# Mutations at the interface of a minibinder for a Pseudohongiella DUF1857 protein

The starting design was an 82-residue, three-helix minibinder that lay with its first helix against the strands and helices of a DUF1857 domain-containing protein from Pseudohongiella. All structures and effects described here were computed by structure prediction, and binding was never measured.

Target sequence: MEFEHIIEVNDLSNPDMLALSREVLWQGLVYRASYPDHFNPALSCRLEPGTENRFVRCIDVGELQLRDEVTLVPMQEIHTLIDGRTQAMHAESVTSIDEPEPGRLFVRFRYRRDAIAVEGGLNANDYLKEAYRQQDLEAIKTIREMAANKQLSGNSGH

Starting design: MSEEEEEEEEFDEDDFEEFKELFQQLIFMLIFDAIYSGALSPETIKEIADELAKLLKKFEKNKKVDEEDIEKLRRFLDILQR

Predicted starting complex, target first:
Amino acid sequence: MEFEHIIEVNDLSNPDMLALSREVLWQGLVYRASYPDHFNPALSCRLEPGTENRFVRCIDVGELQLRDEVTLVPMQEIHTLIDGRTQAMHAESVTSIDEPEPGRLFVRFRYRRDAIAVEGGLNANDYLKEAYRQQDLEAIKTIREMAANKQLSGNSGH
Amino acid sequence: MSEEEEEEEEFDEDDFEEFKELFQQLIFMLIFDAIYSGALSPETIKEIADELAKLLKKFEKNKKVDEEDIEKLRRFLDILQR
């Protein structure tokens, strides 16, 4: 399964919407990557020591565990990787900031996950893809709320 | 017919390795979706995780999967690939 969508963060034609700076948006996205358990209470997450821009998440649900590698390209992209060469399944995500004009911020979310070939490609609908899109919308909403409550470093952009 | 104390003869080929891989793939799908998808509630995720952990322990101990457990695994697969 592979899919992508884009979410507009700042609607500059809407005066009631708080415009985020690229810096505040970036910190919100890094927060989401670092604390996935804040977004889903079924999870617990530990970060293993790494570099500032590369670390491992150890994510648990009960007795079940998953480890993935996070790579940060500061102010641009966040990559997560479950490497199918070393684990039972390959999965990855890329979250990137697009700014086609100053202050017009979009976040592009791209996902790739292997599917279990139990049958002849049972992928009849986009139900799961829609759920990914809705969760990403909620994450952007949460980042706006965090920015409005001064829970991210720096000020909201404008 | 006896209970689900079956020998390996029904699963004596590569079935063990296939189910072992299926368990790991379901675990990864569950957790990956819990990170990025709101399709399942936290309570449902915990319930599936508990059931998968129990089934995996049973499978590793008995080296086989009975018919009831196969139906549970198929249901989880449907939920996680829907």
């Amino acid at each position: 399964m592979e899919f992508e969508h884009i979410i507009e963060v700042n609607d500059l034609s809407n005066p009631d919407m708080l415009a985020l700076s690229r810096e505040v948006l970036w910190q919100g996205l890094v927060y989401r990557a670092s604390y996935p358990d804040h977004f889903n209470p079924a999870l617990s997450c530990r970060l293993e020591p790494g570099t500032e821009n590369r670390f491992v998440r150890c994510i648990d649900v009960g007795e079940l565990q998953l480890r993935d590698e996070v790579t940060l390209v500061p102010m641009q992209e966040i990559h997560t990787l479950i490497d199918g060469r070393t684990q039972a399944m390959h999965a990855e995500s890329v979250t990137s900031i697009d700014e086609p004009e100053p202050g017009r911020l979009f976040v592009r979310f791209r996902y790739r996950r292997d599917a279990i070939a139990v049958e002849g490609g049972l992928n009849a609908n986009d139900y799961l893809k829609e759920a990914y899109r809705q969760q990403d919308l909620e994450a952007i909403k949460t980042i706006r709320e965090m920015a409005a409550n001064k829970q991210l470093s720096g000020n909201s952009g404008h | 017919m006896s209970e689900e104390e079956e020998e390996e003869e029904e699963f004596d080929e590569d079935d063990f390795e296939e189910f072992k891989e299926l368990f790991q793939q379901l675990i990864f799908m569950l957790i990956f979706d819990a990170i990025y998808s709101g399709a399942l509630s936290p309570e449902t995720i915990k319930e599936i995780a508990d059931e998968l952990a129990k089934l995996l322990k049973k499978f590793e101990k008995n080296k086989k999967v009975d018919e009831e457990d196969i139906e549970k695994l198929r249901r989880f697969l449907d939920i996680l690939q829907r």

On binder helix 1, Phe28, Ile31 and Ile35 covered nonpolar target residues including Ile59, Leu66, Ile82 and Met89. Binder Phe32 and Asp33 met target Arg113 and Tyr132, while binder Tyr36 hydrogen-bonded to target Arg57, Thr80 and Ser93. Helix 2 rested on target Ala42, Val61 and Leu64, and helix 3 reached target Ile116.

All mutations were made in the binder. Each design was built from and compared with the best so far, called the working design.

## 1. I27V/S37I/K46M

I27V/S37I/K46M was predicted to diminish binding greatly. The original residues had touched target Leu64, Tyr132 and Ala42, respectively, and the mutant could not be placed reliably. A branched isoleucine may have crowded the loop beside target Tyr132, although its effect was not isolated.

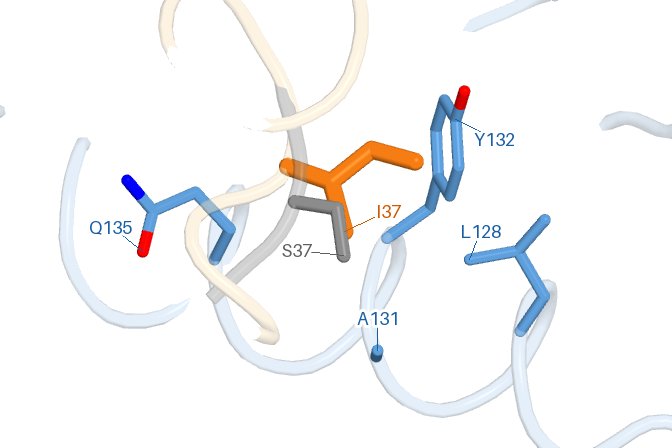
S37I overlaid on the earlier pose near target Tyr132, with the old side chain gray, the new one orange and target residues blue. Only one of the repeated predictions is pictured each time, with dashes for its possible hydrogen bonds; the text goes by what most predictions agree on, which may be fewer bonds.

## 2. F32L/S37Q/Q81N

The F32L/S37Q/Q81N design was a far poorer predicted binder. Binder Phe32 had lain against target Ala91, Arg113 and Tyr132, and binder Gln81 had hydrogen-bonded to the backbone of target Ile116. Their smaller replacements may have fallen short, but no dependable complex emerged to show this.

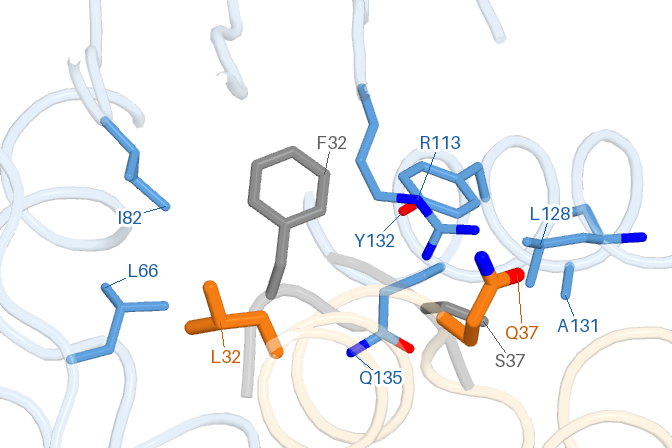
F32L/S37Q overlaid on the earlier pose, with target Ile82, Arg113 and Tyr132.

## 3. G38S/S41T/D78N

G38S/S41T/D78N was predicted to boost binding. In the loop after helix 1, binder Gly38 had only grazed target Ala131 and Gln135, whereas serine hydrogen-bonded to the Ala131 backbone through both its backbone and its hydroxyl. Binder Gln25 also gained a bond to the backbone of target Ala88. Binder Thr41 made no lasting contact and Asn78 merely brushed target Val118, so the new hydrogen bonds offered a plausible, unproven explanation. All three mutations entered the working design.

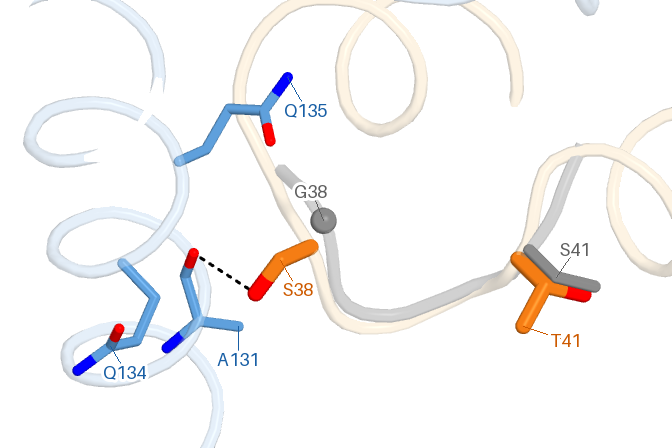
G38S/S41T with target Ala131, Gln134 and Gln135.

## 4. I27L/Y36F/S38D

With I27L/Y36F/S38D, the design became a much poorer predicted binder, and its placement was uncertain. Phenylalanine lacked the hydroxyl that had linked binder Tyr36 to the target strands, and aspartate put a charge where Ser38 had bonded to target Ala131. Either could have contributed, as could the reshaped side chain beside target Leu64.

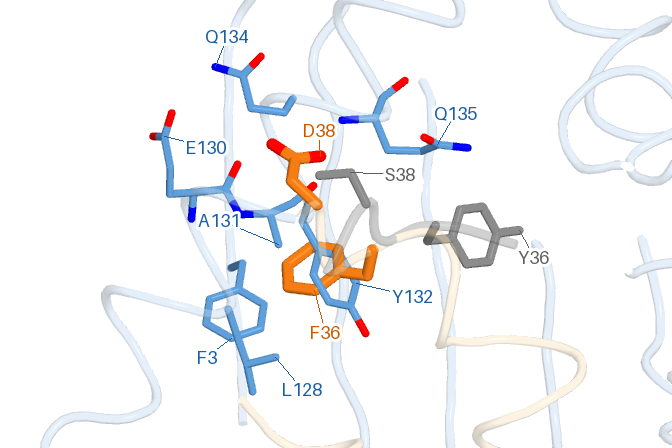
Y36F/S38D superimposed on the earlier pose near target Glu130, Ala131 and Tyr132.

## 5. E21R/F28I/T44E

E21R/F28I/T44E gave a better predicted binder. On helix 1, Glu21 had scarcely reached target Ala88, but arginine packed against it and hydrogen-bonded to its backbone. Binder Ile28 kept the phenylalanine's contacts with target Ile82, Ala88 and Met89 while giving up Leu66 and Gln87, suggesting that this patch did not require a ring. Binder Glu44 had no steady partner.

Elsewhere, binder Gln25 and Ile35 gained packing against target Met89 and Pro36, respectively, and binder Gln81 exchanged contact with target Ala115 for a backbone hydrogen bond to Asn125. No single mutation could be credited, and all three were carried forward.

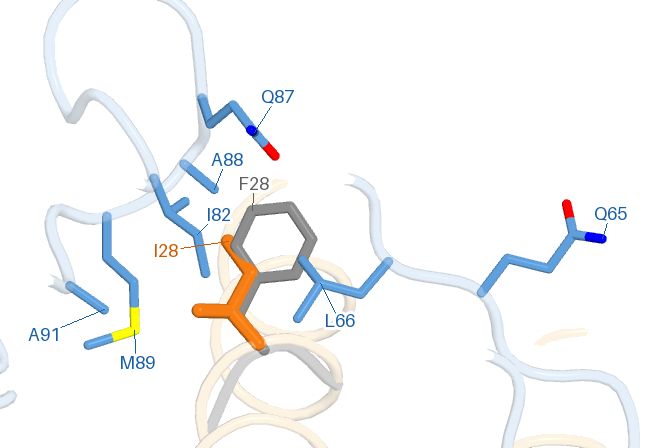
F28I among target Leu66, Ile82, Ala88 and Met89.

## 6. R21E/F32H/Y36H

Predicted binding was about the same after R21E/F32H/Y36H. The reversion at binder position 21 removed the bond to target Ala88. Binder His32 stayed against target Ala91 and Arg113 and added a hydrogen bond to Tyr132. Binder His36 lost the tyrosine's hydrogen bonds but still packed against target Tyr111 and Tyr132. Those bonds thus appeared dispensable in this combination, perhaps offset by the new one. The mutations were not kept.

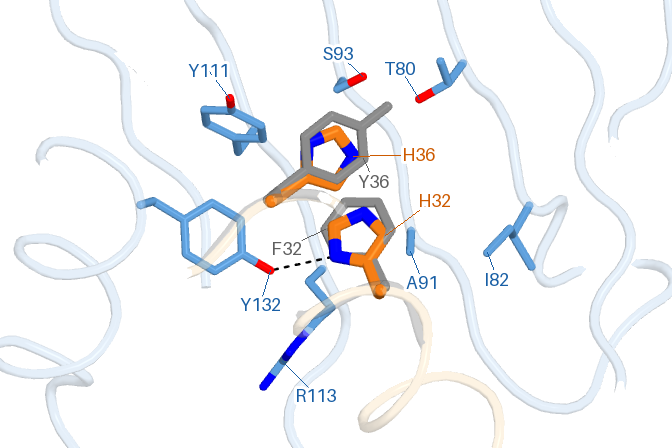
F32H/Y36H with target Ser93, Tyr111, Arg113 and Tyr132.

## 7. I28T/S38A/R74N

I28T/S38A/R74N produced a comparable predicted binder. Binder Thr28, branched like isoleucine, contacted target Leu66, Ile82 and Met89. Binder Ala38 lacked the serine hydroxyl but retained the backbone bond to target Ala131 and touched Gln135, while binder position 74 remained outside the interface. Both contact sites apparently accepted smaller side chains. The working design was unchanged.

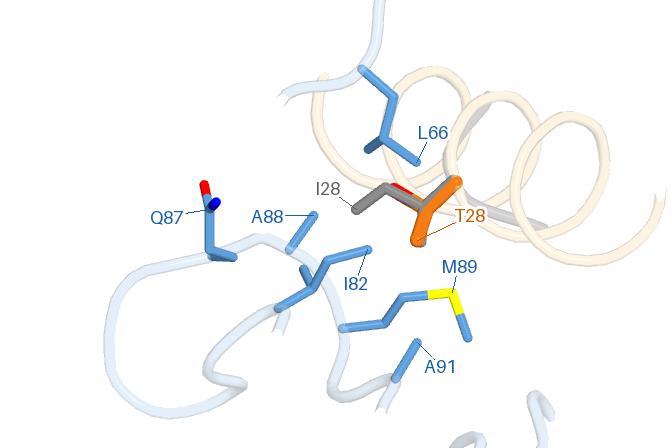
I28T beside target Leu66, Ile82 and Met89.

## 8. L30V/S38T/L52E

L30V/S38T/L52E was predicted to diminish binding. Binder Thr38 preserved the bonds to target Ala131 and added packing on Gln134 and Gln135, and binder position 30 stayed marginal. On helix 2, Glu52 set a charge against target Leu64, probably a worse match than leucine. Binder Ile31 also lost target Leu64, and binder Arg21 lost target Ala88.

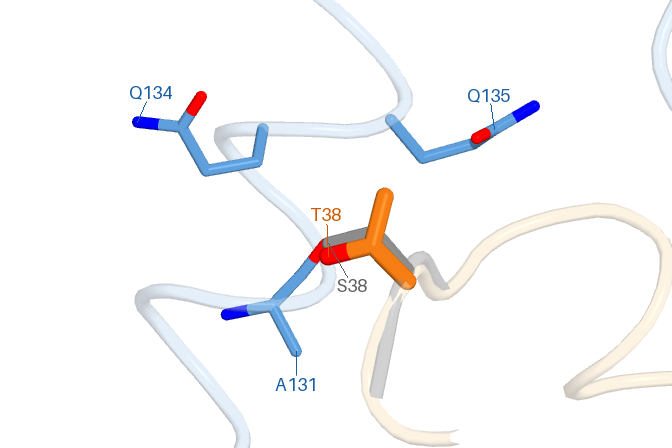
S38T next to target Ala131, Gln134 and Gln135.

## 9. Q24E/L30R/Y36F

A far poorer predicted binder resulted from Q24E/L30R/Y36F. The binder moved on the target, and its Phe36 lay against target Tyr132 and Gln135, without the former hydrogen bonds or Tyr111 packing. Binder position 30, previously near target Leu64, now met Ile116, while binder position 24 stayed peripheral. The missing hydroxyl or the long, charged arginine may have prompted the shift.

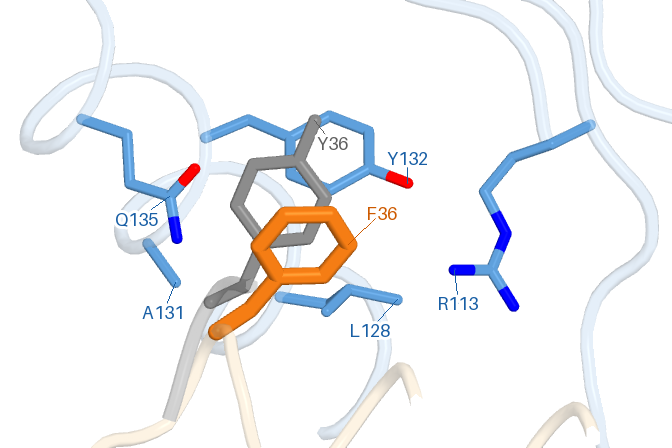
Y36F near target Tyr132 and Gln135, with the old binder overlaid on the new pose.

## 10. Q25L/A34E/R82I

Q25L/A34E/R82I was predicted to diminish binding sharply, and no trustworthy pose was found. Leucine could not reproduce the side-chain bond from binder Gln25 to target Ala88, and glutamate added bulk and charge where binder Ala34 had fitted against target Leu43. The binder's terminal arginine, which had rested on target Tyr127, was also gone.

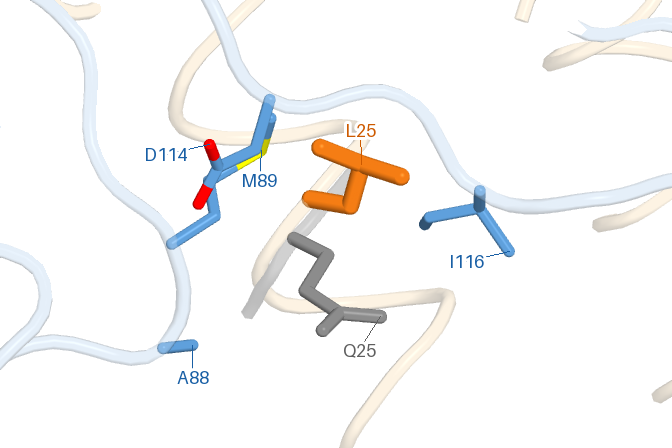
Q25L overlaid on the earlier pose, with target Ala88, Met89 and Ile116.

## 11. M29D/A34Y/S37Y

The design carrying M29D/A34Y/S37Y was a much poorer predicted binder, with no well-defined position on the target. Aspartate was presumably a bad substitute for binder Met29 against nonpolar target Met89 and Ile116. The tyrosines may also have been too large for the spaces beside target Leu43 and Tyr132.

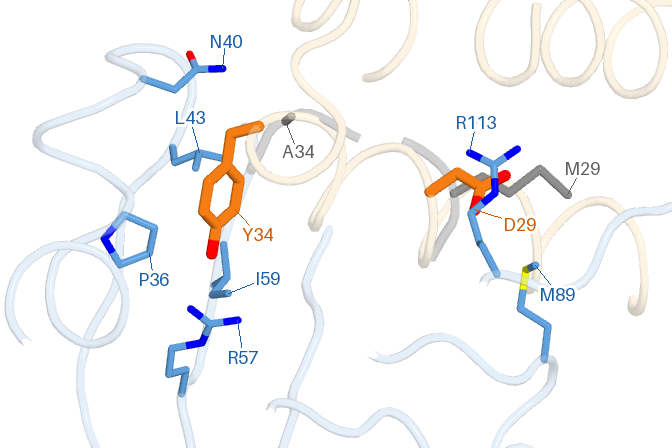
M29D/A34Y placed on the earlier pose near target Asn40, Leu43, Met89 and Arg113.

## 12. A34R/Y36F/K57A

Together, A34R/Y36F/K57A greatly diminished predicted binding. The mutations enlarged the residue beside target Asn40 and Leu43, removed the binder's Tyr36 hydroxyl and eliminated the lysine that had formed a salt bridge with target Glu63. The modelled complex was too uncertain to distinguish these possible causes.

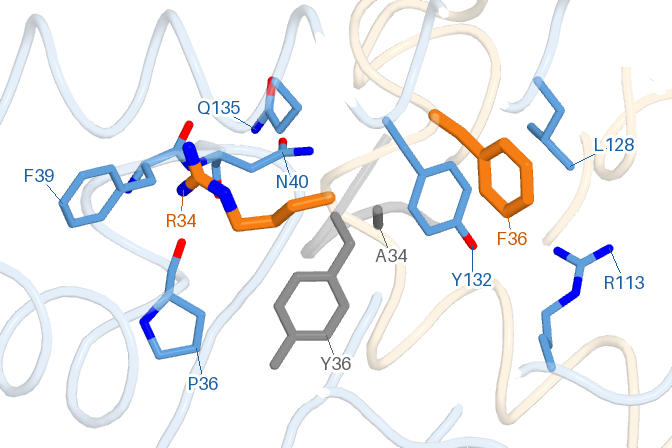
A34R/Y36F superimposed on the earlier pose, with target Pro36, Asn40 and Tyr132.

## 13. A39R/A49N/L80F

A39R/A49N/L80F yielded a far poorer predicted binder that lacked a reliable pose. Binder Ala39 had touched target Tyr127, binder Ala49 had faced target Val61 and Leu64, and the backbone of binder Leu80 had bonded to target Arg113. Each replacement was larger, so crowding was possible, and asparagine was probably ill suited to its nonpolar neighbours.

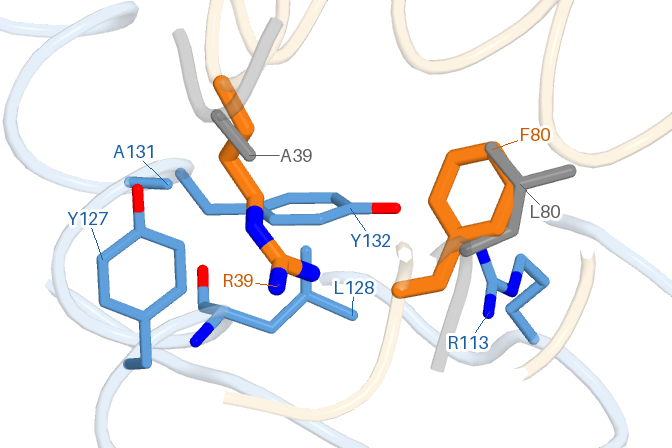
A39R/L80F overlaid on the earlier pose near target Arg113, Tyr127 and Leu128.

## 14. S37G/A49L/L80V

S37G/A49L/L80V was predicted to diminish binding severely. Binder Leu49 still contacted target Val61 and Leu64, but binder Gly37 only skimmed target Tyr132, and binder Val80 lost the backbone bond to target Arg113. Binder Ser38 lost its backbone bond to target Ala131, perhaps because glycine loosened the loop, and binder Arg21 parted from target Ala88.

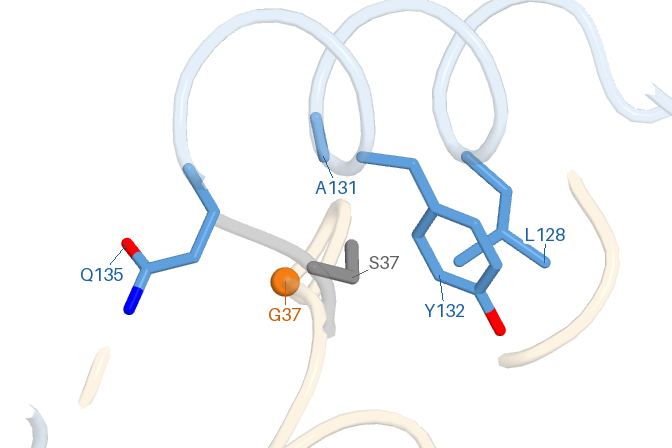
S37G with target Leu128, Ala131, Tyr132 and Gln135.

## 15. Y36F/L80H/R82S

The Y36F/L80H/R82S design was a poorer predicted binder. Binder Phe36 retained packing against target Ser93, Tyr111 and Tyr132 but made no hydrogen bonds. At the binder's C terminus, His80 and Ser82 lost the backbone bonds to target Arg113 and Leu128, respectively. The decline could have arisen at either site.

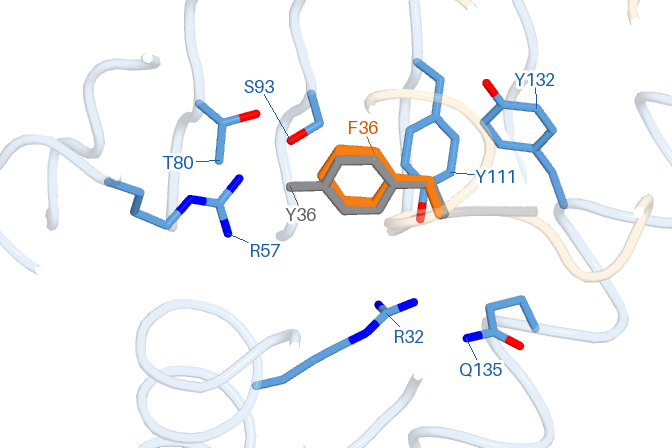
Y36F among target Arg57, Thr80, Ser93, Tyr111 and Tyr132.

## 16. R21K/I31F/I35H

R21K/I31F/I35H made the design a much poorer predicted binder. In a shifted pose, binder Lys21 no longer held target Ala88, and binder Phe31 spread over target Ile59, Asp60, Val61 and Leu64 to Leu66. Binder His35 left target Pro36 and Ile59 to hydrogen-bond with Asn40. Rings may have fitted less well than the isoleucines, displacing helix 1 despite the new contacts.

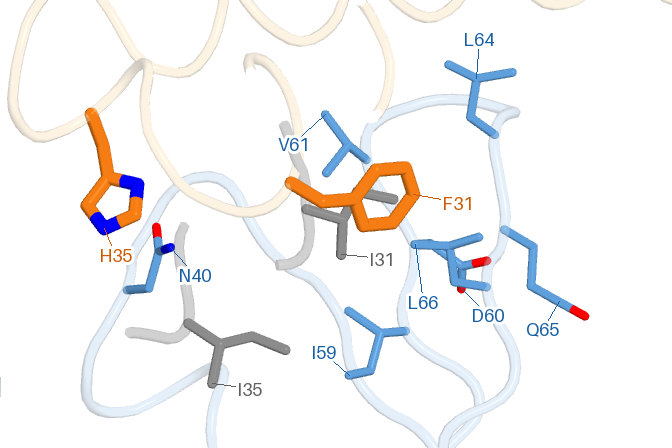
I31F/I35H with target Asn40, Ile59, Val61 and Leu64.

## 17. Q25Y/Y36D/Q81M

Q25Y/Y36D/Q81M was predicted to diminish binding greatly and left the pose unresolved. The binder lost the glutamine amides that had bonded to the backbones of target Ala88 and Ile116. Aspartate at binder position 36, unlike histidine, offered no ring to target Tyr111 and Tyr132, and its charge may have been costly to bury.

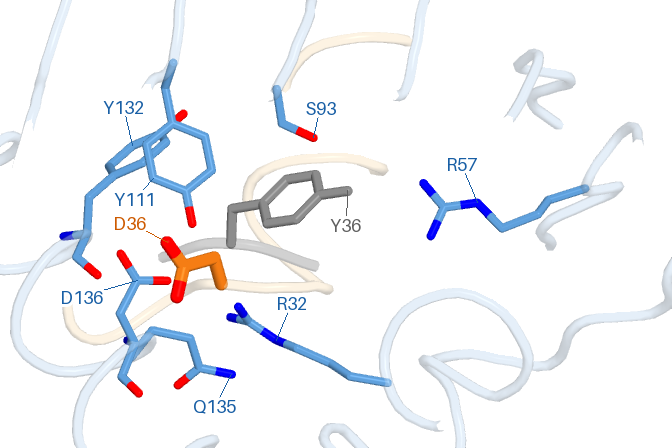
Y36D overlaid on the earlier pose near target Arg57, Tyr111, Tyr132 and Asp136.

## The final design and the target's preferences

Design 5 was the best overall. It combined G38S/S41T/D78N with E21R/F28I/T44E and was a far better predicted binder than the starting design, with a confidently modelled interface.

Final design: MSEEEEEEEEFDEDDFEEFKRLFQQLIIMLIFDAIYSSALTPEEIKEIADELAKLLKKFEKNKKVDEEDIEKLRRFLNILQR

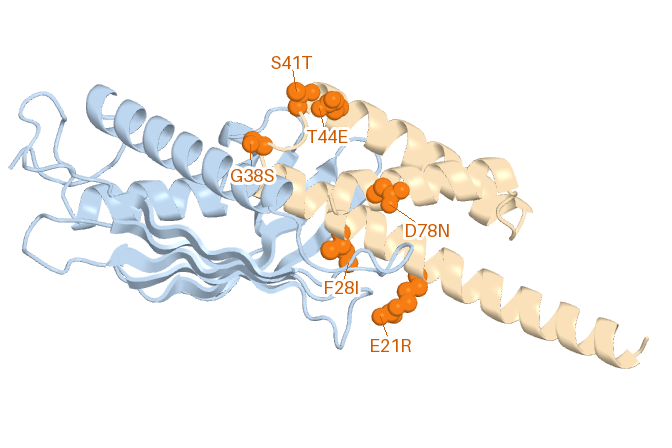
The final complex, with the target pale blue, the binder pale orange and side chains that differ from the start as orange spheres.

Because mutations came in groups, preferences at single positions remained inferences. The predictions favored an interface carried by binder helix 1, with nonaromatic, hydrophobic Met29, Ile31 and Ile35, a small Ala34, and Asp33 paired with target Arg113. Binder position 28 accepted isoleucine or threonine. Positions 32 and 36 suited rings against target Tyr132, either phenylalanine and tyrosine, respectively, or a pair of histidines.

Around this core, the predictions favored hydrogen bonds to the target backbone from binder Gln25, Gln81 and a small residue at 38, serine or alanine. Binder Arg21 added such a bond but appeared dispensable. Helix 2 suited nonpolar residues facing target Val61 and Leu64.

The changes to avoid, judging by the poorer predicted binders, were bulk at binder position 34, glycine or larger residues in place of Ser37, acidic residues at 29 or 52, phenylalanine or aspartate at 36, rings at 31 and 35, and replacement of Leu80 or Arg82.